The target was a response regulator receiver domain protein from Planctomycetota. Receiver domains of this family typically act in bacterial signalling, where they are switched by phosphorylation of an aspartate. The binder was a nanobody of 124 residues, numbered sequentially along the chain.

Target sequence: MSESARKVLILSGDLFFTSSLRSAAESAGFAAEIDAMPNAQRFVPKLASEEYSAVVIDLESPGLDVSKVIEALPAEPRPRTIAFGPHVQVARLEAARQAGCDHVVSRGQISANLATLLTGEA

Starting nanobody sequence: QVQLVESGGSLVQPGGSLRLSCAASGRTFDIRAMGWFRQAPGKEREFVAAIIWTSGITNYADSAKGRFTLSRDNTKNTVYLQMNSLKPDDTAVYYCAAQLRPPGRDTPAKIYYWGQGTQVTVSS

The predicted pose of the binder on its target:
């Protein structure tokens, strides 16, 4: 993989929605890696050993602990974190902000804005 | 009430090919996506590939890209996984999964029905 290549890890068991997220990431120039059954035993070593520009976190993934994702991030370069969930689940969205996610958005917002979130200052 | 029946798992030599199939029956109207997961001995179950039912868009795990092709037959509610250039690391039980449309927008969307699995063994 060339140094100019950009890679995004998508942690989501929503098979339908991850197809649209992958397409948006690829259209923005990122290679997308999808883990549709995320667990810490798999993603913690990946985050420690591979270089990602961003990690996209589906807050409704069963058994996913957002704090463990944040704790596993390398300090430099630190991947950008983009968490998403249903807009009505205010407490879940706020918990993701408290855990340290850089962006916490609704499903509609990430569907419309993933490219900007991956490339912009947001 | 969806039942998934896998078939096609067998023993193959490295470099060989195998085609898995998974037929869905029952209340199949609500299927949004179908896909394949696998579990090797001593490892956690992992994603292999999925296809979106209405659009035909496919996603592959990195380990499957370029070697595996997922396709569907909408009239039979069946998905096929064509596996080429098989390696010993592909040895696993392969599970079919189906994601159904939830009844409401805020209902949990991650409803998976699982098949019983089919064994794929790639001998070195």
């Amino acid at each position: 993989m060339s140094e100019s290549a950009r890679k995004v890890l998508i942690l989501s068991g929503d098979l339908f929605f991850t197809s649209s997220l992958r397409s948006a990431a690829e259209s923005a120039g990122f290679a997308a890696e999808i883990d549709a059954m995320p667990n810490a035993q798999r993603f913690v070593p990946k985050l420690a050993s591979e270089e990602y520009s961003a990690v996209v976190i589906d807050l409704e993934s069963p058994g996913l602990d957002v704090s463990k994702v944040i704790e596993a991030l390398p300090a430099e370069p630190r991947p950008r974190t983009i968490a998403f969930g249903p807009h009505v689940q205010v407490a879940r969205l706020e918990a993701a902000r408290q855990a340290g996610c850089d962006h916490v958005v609704s499903r509609g917002q990430i569907s419309a804005n993933l490219a900007t979130l991956l490339t912009g200052e947001a | 009430q969806v039942q998934l029946v896998e078939s096609g798992g067998s023993l193959v030599q490295p470099g060989g090919s195998l085609r898995l199939s998974c037929a869905a029956s029952g209340r199949t109207f609500d299927i949004r996506a179908m896909g394949w997961f696998r579990q090797a001995p001593g490892k956690e179950r992992e994603f292999v590939a999925a296809i979106i039912w209405t659009s035909g868009i496919t996603n592959y795990a990195d380990s499957a890209k370029g070697r595996f092709t997922l396709s569907r037959d909408n009239t039979k509610n069946t998905v096929y996984l064509q596996m080429n250039s098989l390696k010993p690391d592909d040895t696993a039980v392969y599970y079919c999964a189906a994601q159904l449309r939830p009844p409401g927008r805020d209902t949990p969307a991650k409803i998976y029905y699982w098949g019983q699995g089919t064994q794929v063994t790639v001998s070195s």

The structures and the binding changes reported here were both computed by a model; neither was measured in an experiment.

In the starting pose, the nanobody used all three CDRs and much of its framework. Binder Arg32, Ala33, Ala50 and Ile52 lay against target Leu15, Phe16 and Ser19. Binder Phe37, Arg45, Phe47 and Trp114 covered a second greasy patch around target Ala36 and Met37, with Phe47 also reaching Leu15 and Ile34. CDR3 ran along target Gly13, Asp14 and Glu60. Each trial changed the best design so far, called the baseline.

## Trial 1: alanine 109 to lysine

Ala109, in CDR3, made only slight contact with target Asp14. The mutation replaced this small side chain with a long, positively charged one. The calculation strongly disfavored it, and the baseline was kept. The model gave no reliable placement for the variant, so its contacts could not be read. Lysine's charge should suit an aspartate, so its bulk is the likelier problem.

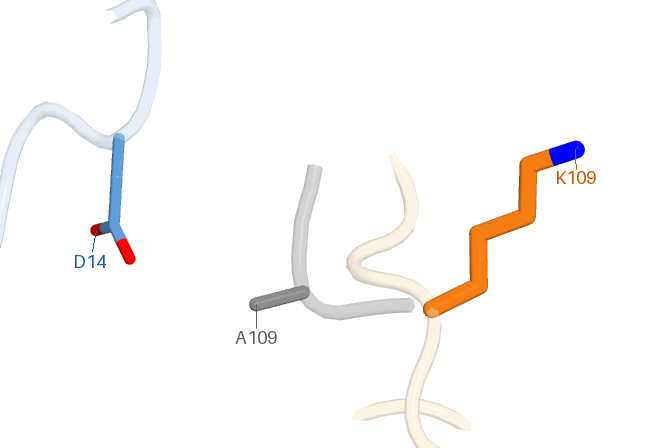
Alanine 109 to lysine, with the variant laid onto the earlier design's pose and target Asp14 drawn; old side chain gray, new one orange, target blue. Each close-up shows one of several predicted models, with close polar atoms joined by dashes; a bond that most other predictions lack is treated as absent in the text.

## Trial 2: isoleucine 52 to tyrosine

Ile52, in CDR2, rested against target Phe16 and Ser19. Tyrosine offered a larger, aromatic side chain with a hydroxyl group. The variant was a poorer predicted binder, and the baseline stayed as it was. Tyr52 hydrogen-bonded to target Asp14 and Arg107, but the nanobody sat in a different pose. The new polar contacts apparently did not repay the loss of the original fit.

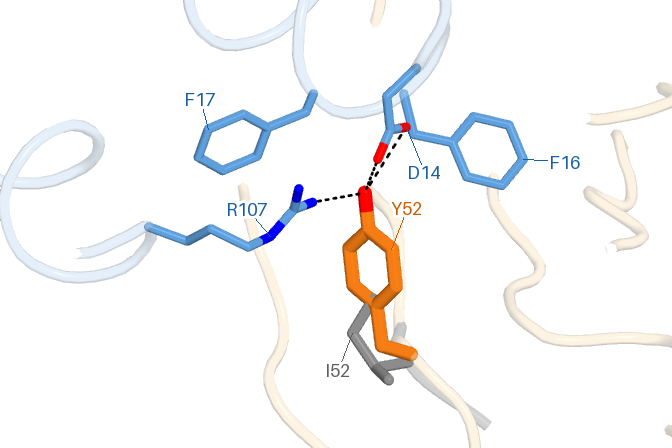
Isoleucine 52 to tyrosine, with the old binder laid onto the new pose and target Asp14, Phe16, Phe17 and Arg107 drawn.

## Trial 3: glutamine 99 to leucine

Gln99, in CDR3, hydrogen-bonded to target Asp14 and to the backbone of Leu15 and Phe16, while also touching the side chains of Asp14 and Leu15. Leucine is similar in size but nonpolar. Predicted affinity fell steeply, so Gln99 remained in the baseline. No dependable pose emerged from which to read new contacts. Leucine cannot form glutamine's hydrogen bonds, which may have contributed, though this trial alone could not show how much.

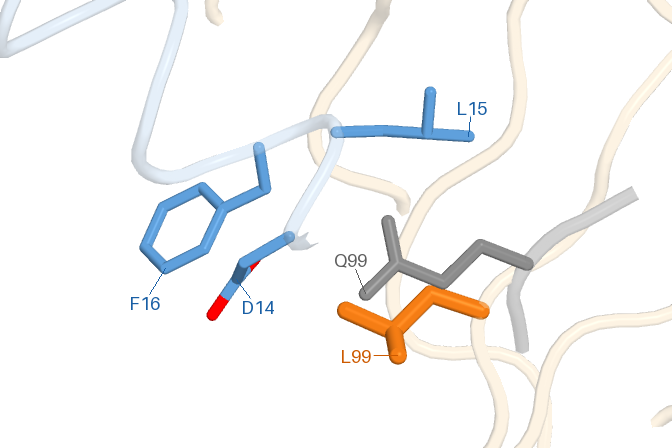
Glutamine 99 to leucine, with target Asp14, Leu15 and Phe16 drawn.

## Trial 4: asparagine 59 to glycine

Asn59, at the end of CDR2, hydrogen-bonded to target Ser19 and Arg22 and lay against Arg22 and Ile34. Glycine removed the side chain altogether. A large predicted loss followed, and the baseline was unchanged. The variant's placement was too uncertain to interpret. The likely reason is simple: glycine had nothing with which to fill the space or replace the lost contacts.

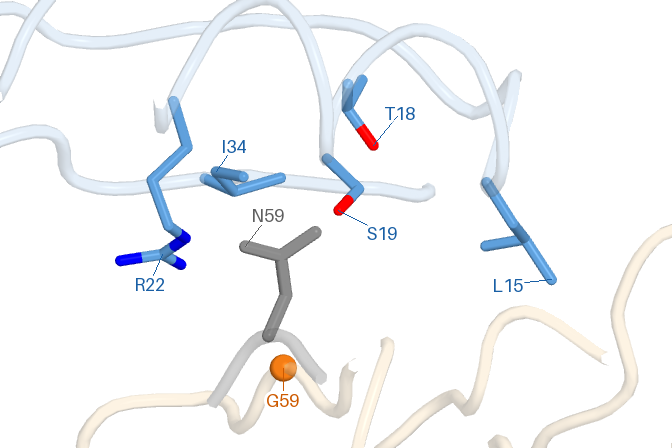
Asparagine 59 to glycine, with target Leu15, Thr18, Ser19, Arg22 and Ile34 drawn.

## Trial 5: lysine 110 to tyrosine

Lys110, in CDR3, lay against target Glu60. The mutation exchanged a flexible, charged chain for an aromatic ring. The calculation favored it, and tyrosine 110 was carried forward into the baseline. Tyr110 now touched target Gly13, Asp14 and Pro62, and its side chain hydrogen-bonded to the backbone of Glu60. The broad ring probably covered this surface better than lysine did.

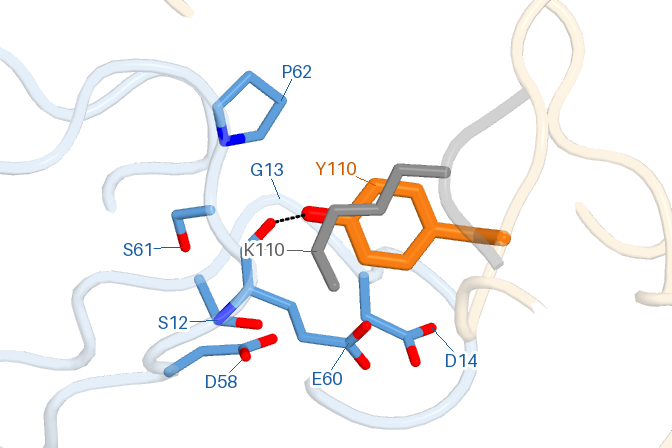
Lysine 110 to tyrosine, with target Ser12, Gly13, Asp14, Asp58, Glu60, Ser61 and Pro62 drawn.

## Trial 6: alanine 109 to serine

In the new baseline, Ala109 lightly touched target Asp14, Glu60 and Arg107. Serine added a hydroxyl group with little extra size. Predicted affinity was essentially unchanged, and alanine was retained. Ser109 hydrogen-bonded to target Glu60 through both its backbone and its side chain, and rested against Arg107. These extra contacts brought no predicted gain; perhaps they only offset the cost of burying a polar group.

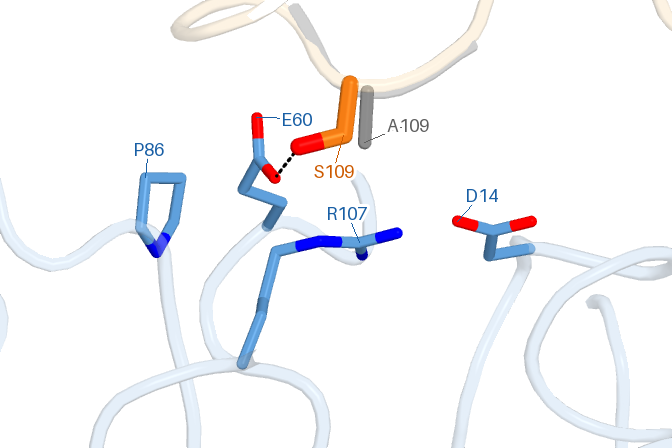
Alanine 109 to serine, with target Asp14, Glu60, Pro86 and Arg107 drawn.

## Trial 7: glutamine 99 to phenylalanine

Gln99 still made its hydrogen bonds to target Asp14 and to the backbone of Leu15 and Phe16. Phenylalanine, like leucine, would give these up, but it brought an aromatic ring. The model saw no real difference in affinity, and glutamine was kept. Phe99 lay against target Asp14, Leu15 and Phe16, while binder Arg101 gained a salt bridge with Asp14 but came near the like-charged Arg107. Ring contacts may have made up for the lost hydrogen bonds.

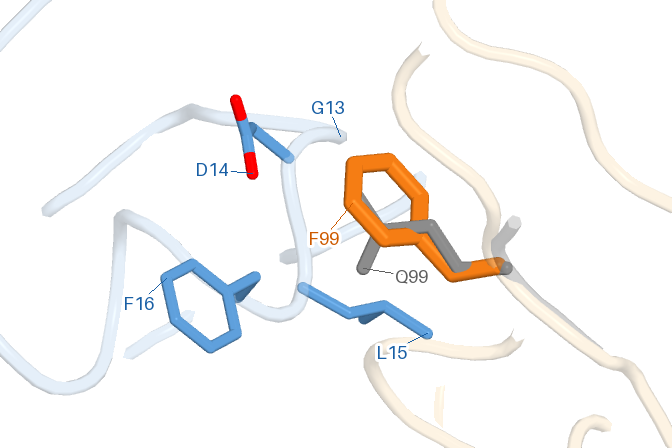
Glutamine 99 to phenylalanine, with target Gly13, Asp14, Leu15 and Phe16 drawn.

## Trial 8: arginine 32 to tyrosine

Arg32, in CDR1, lay across target Phe16. Tyrosine kept a large side chain but removed the positive charge. It was a far poorer predicted binder, and Arg32 stayed in the baseline. With no trustworthy pose, the replacement's contacts were unknown. Losing arginine's charge and length may have mattered, but the recorded contacts did not establish why.

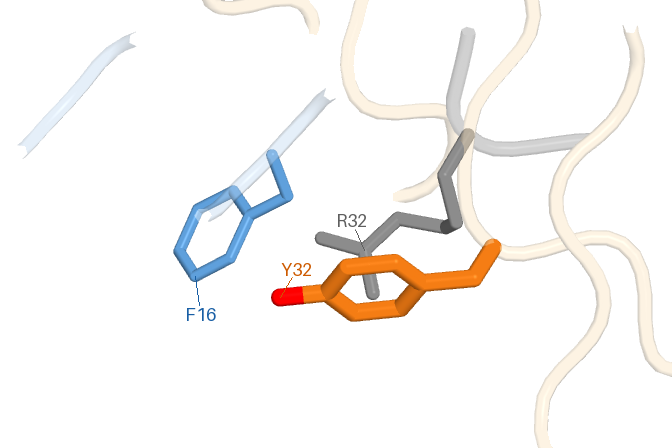
Arginine 32 to tyrosine, with target Phe16 drawn.

## Trial 9: tyrosine 110 to phenylalanine

Tyr110 touched target Gly13, Asp14 and Pro62 and hydrogen-bonded to the backbone of Glu60. Phenylalanine kept the ring and dropped the hydroxyl. Predicted affinity held level, so tyrosine remained. Phe110 preserved the three ring contacts without the hydrogen bond, and binder Asp62 no longer sat close to the like-charged target Glu50. The ring therefore seemed to matter more here than the hydroxyl.

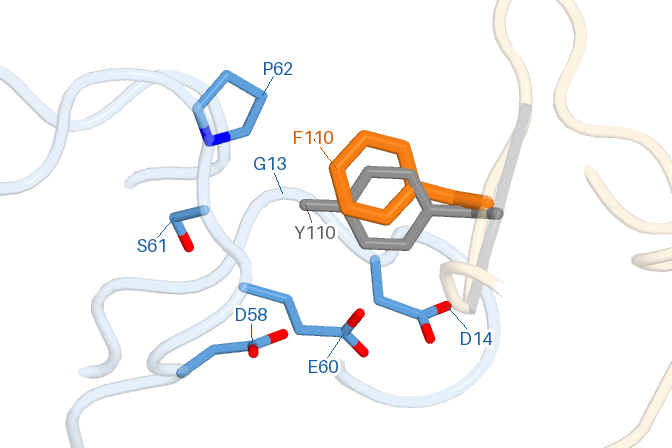
Tyrosine 110 to phenylalanine, with target Gly13, Asp14, Asp58, Glu60, Ser61 and Pro62 drawn.

## Trial 10: isoleucine 57 to threonine

Ile57, in CDR2, only grazed target Ser19. Threonine was similar in shape but more polar. The calculation neither favored nor disfavored the change, and isoleucine was kept. Thr57 made equally light contact with target Ser19 and Arg22. A side chain at the margin of the interface probably had little influence.

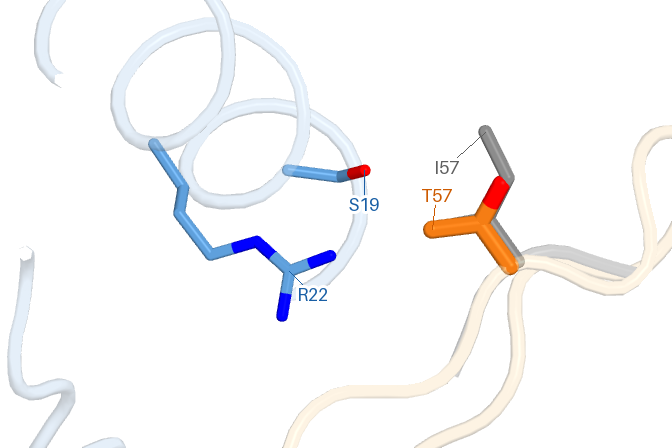
Isoleucine 57 to threonine, with target Ser19 and Arg22 drawn.

## Trial 11: asparagine 59 to isoleucine

In this baseline, Asn59 hydrogen-bonded to target Arg22 and lay against Arg22 and Ile34. Isoleucine exchanged a polar side chain for a branched, greasy one. Predicted affinity rose, and isoleucine 59 joined tyrosine 110 in the baseline. Ile59 rested against target Ser19 and Ile34, and binder Ile52 gained contact with Leu15. Greasy contact with Ile34 plausibly outweighed the lost hydrogen bond.

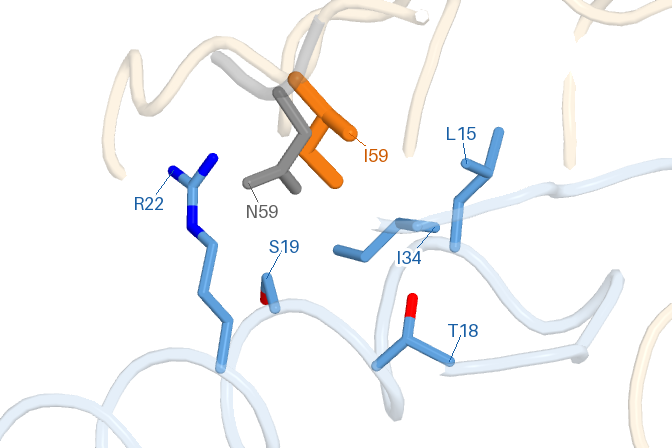
Asparagine 59 to isoleucine, with target Leu15, Thr18, Ser19, Arg22 and Ile34 drawn.

## Trial 12: arginine 32 to phenylalanine

Arg32 still covered target Phe16. Phenylalanine supplied an uncharged ring that might have been expected to suit an aromatic neighbor. Instead, the model forecast a severe loss, and the baseline kept arginine. Phe32 held no lasting contact with the target, and the close approach of binder Asp62 to the like-charged Glu50 also disappeared. Aromatic character evidently could not stand in for arginine here.

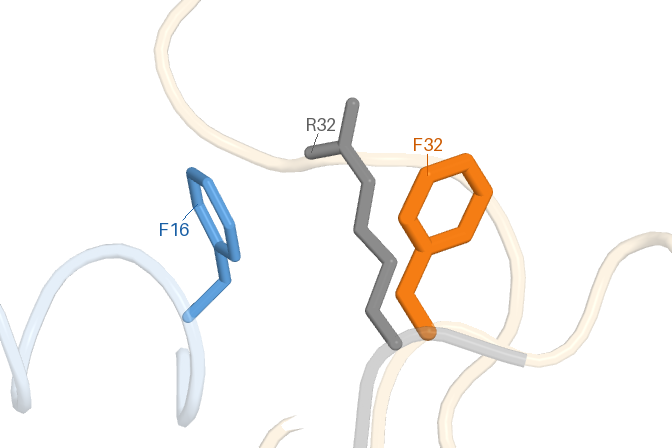
Arginine 32 to phenylalanine, with target Phe16 drawn.

## Trial 13: isoleucine 57 to valine

Ile57 now lightly touched target Arg22. Valine shortened the side chain while keeping it branched and nonpolar. No meaningful change in affinity was predicted, and the baseline stood. Val57 made the same slight contact with Arg22, consistent with a minor role for this position.

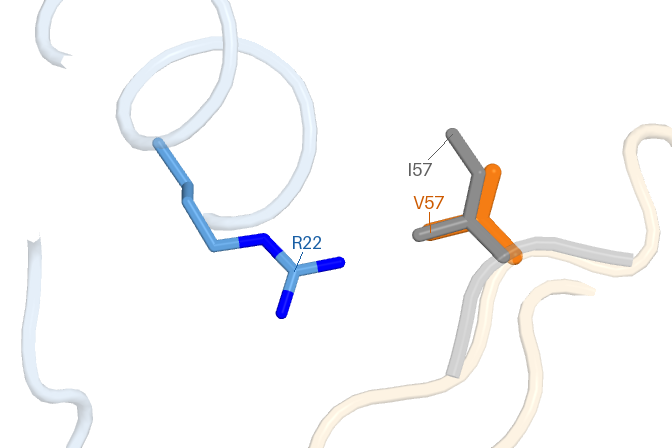
Isoleucine 57 to valine, with target Arg22 drawn.

## Trial 14: arginine 32 to proline

Arg32 kept its contact with target Phe16. Proline was smaller, uncharged and more rigid. The mutation was expected to reduce affinity, and arginine stayed. Pro32 still touched Phe16, but binder Ile52 lost its contact with Leu15. Touching Phe16 was evidently not enough; the disturbed Ile52 contact may be part of the reason.

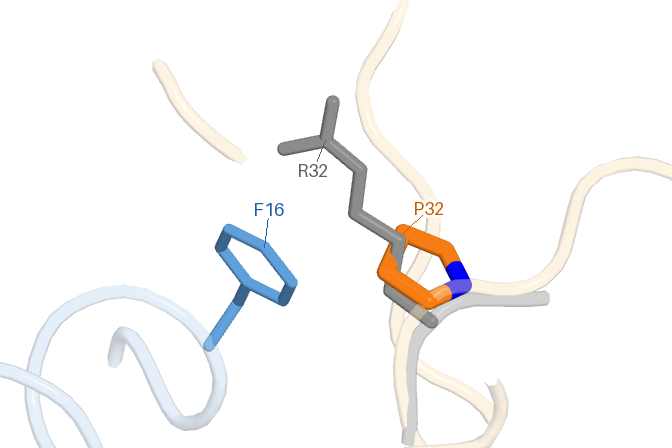
Arginine 32 to proline, with target Phe16 drawn.

## Trial 15: alanine 50 to lysine

Ala50, in CDR2, sat against target Leu15. Lysine placed a long, charged chain at this small, greasy contact. The calculation disfavored it heavily, and alanine was retained. The model could not place the variant with confidence. Lysine's size and charge were both poorly matched to Leu15, though the trial could not separate them.

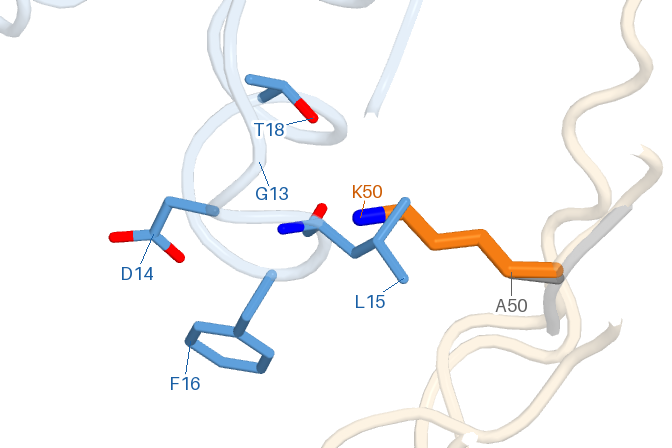
Alanine 50 to lysine, with the variant laid onto the earlier design's pose and target Gly13, Asp14, Leu15, Phe16 and Thr18 drawn.

## Trial 16: arginine 32 to tyrosine

This mutation was repeated, now with isoleucine 59 in the baseline. Arg32 again lay against target Phe16. Once more, a large drop in affinity was predicted, and arginine was kept. The pose was again unreliable, so the contacts offered no explanation; the changed background had not made tyrosine acceptable.

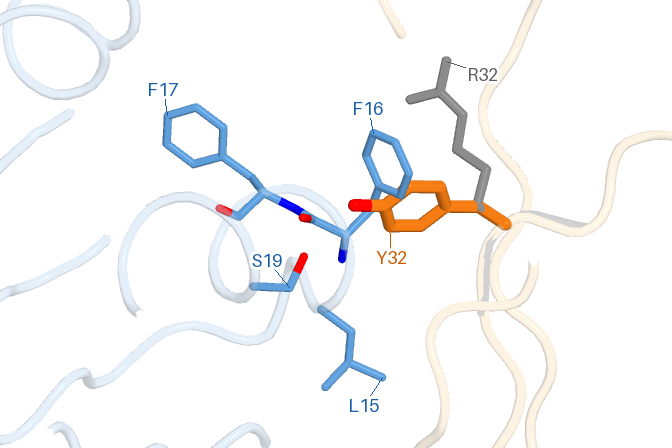
Arginine 32 to tyrosine, with the variant laid onto the earlier design's pose and target Leu15, Phe16, Phe17 and Ser19 drawn.

## The best design

The best design carried two mutations, lysine 110 to tyrosine and asparagine 59 to isoleucine. Its predicted affinity was far above that of the starting nanobody.

Final nanobody sequence: QVQLVESGGSLVQPGGSLRLSCAASGRTFDIRAMGWFRQAPGKEREFVAAIIWTSGITIYADSAKGRFTLSRDNTKNTVYLQMNSLKPDDTAVYYCAAQLRPPGRDTPAYIYYWGQGTQVTVSS

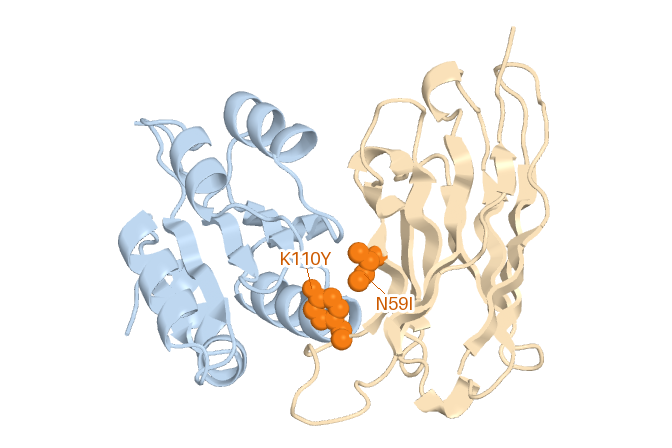
The whole final complex, with the target pale blue, the binder pale orange and the side chains that differ from the start shown as orange spheres.

## What this target wants from a binder

The predictions favor a close, largely greasy fit around target Leu15, Phe16 and Ile34, framed by selected polar contacts. Position 59 favored branched, nonpolar isoleucine over asparagine, while glycine was strongly disfavored. Position 110 favored an aromatic ring over lysine; tyrosine and phenylalanine scored alike, so the hydroxyl appeared dispensable.

Arginine is the safest choice at position 32: tyrosine, phenylalanine and proline all lowered predicted affinity, although the contacts do not fully explain why. Position 99 accepted glutamine or phenylalanine but not leucine, so neither hydrogen bonding nor greasiness alone sums up its needs. Isoleucine suited position 52 better than tyrosine, the only alternative tried.

Small side chains are advisable at positions 50 and 109, where lysine was strongly disfavored; serine was tolerated at 109. Position 57 was permissive and offered little leverage. Binder Ala33, Phe37, Phe47, Tyr112 and Trp114 also line the modelled interface, but they were never varied, so their importance remains an inference from contacts.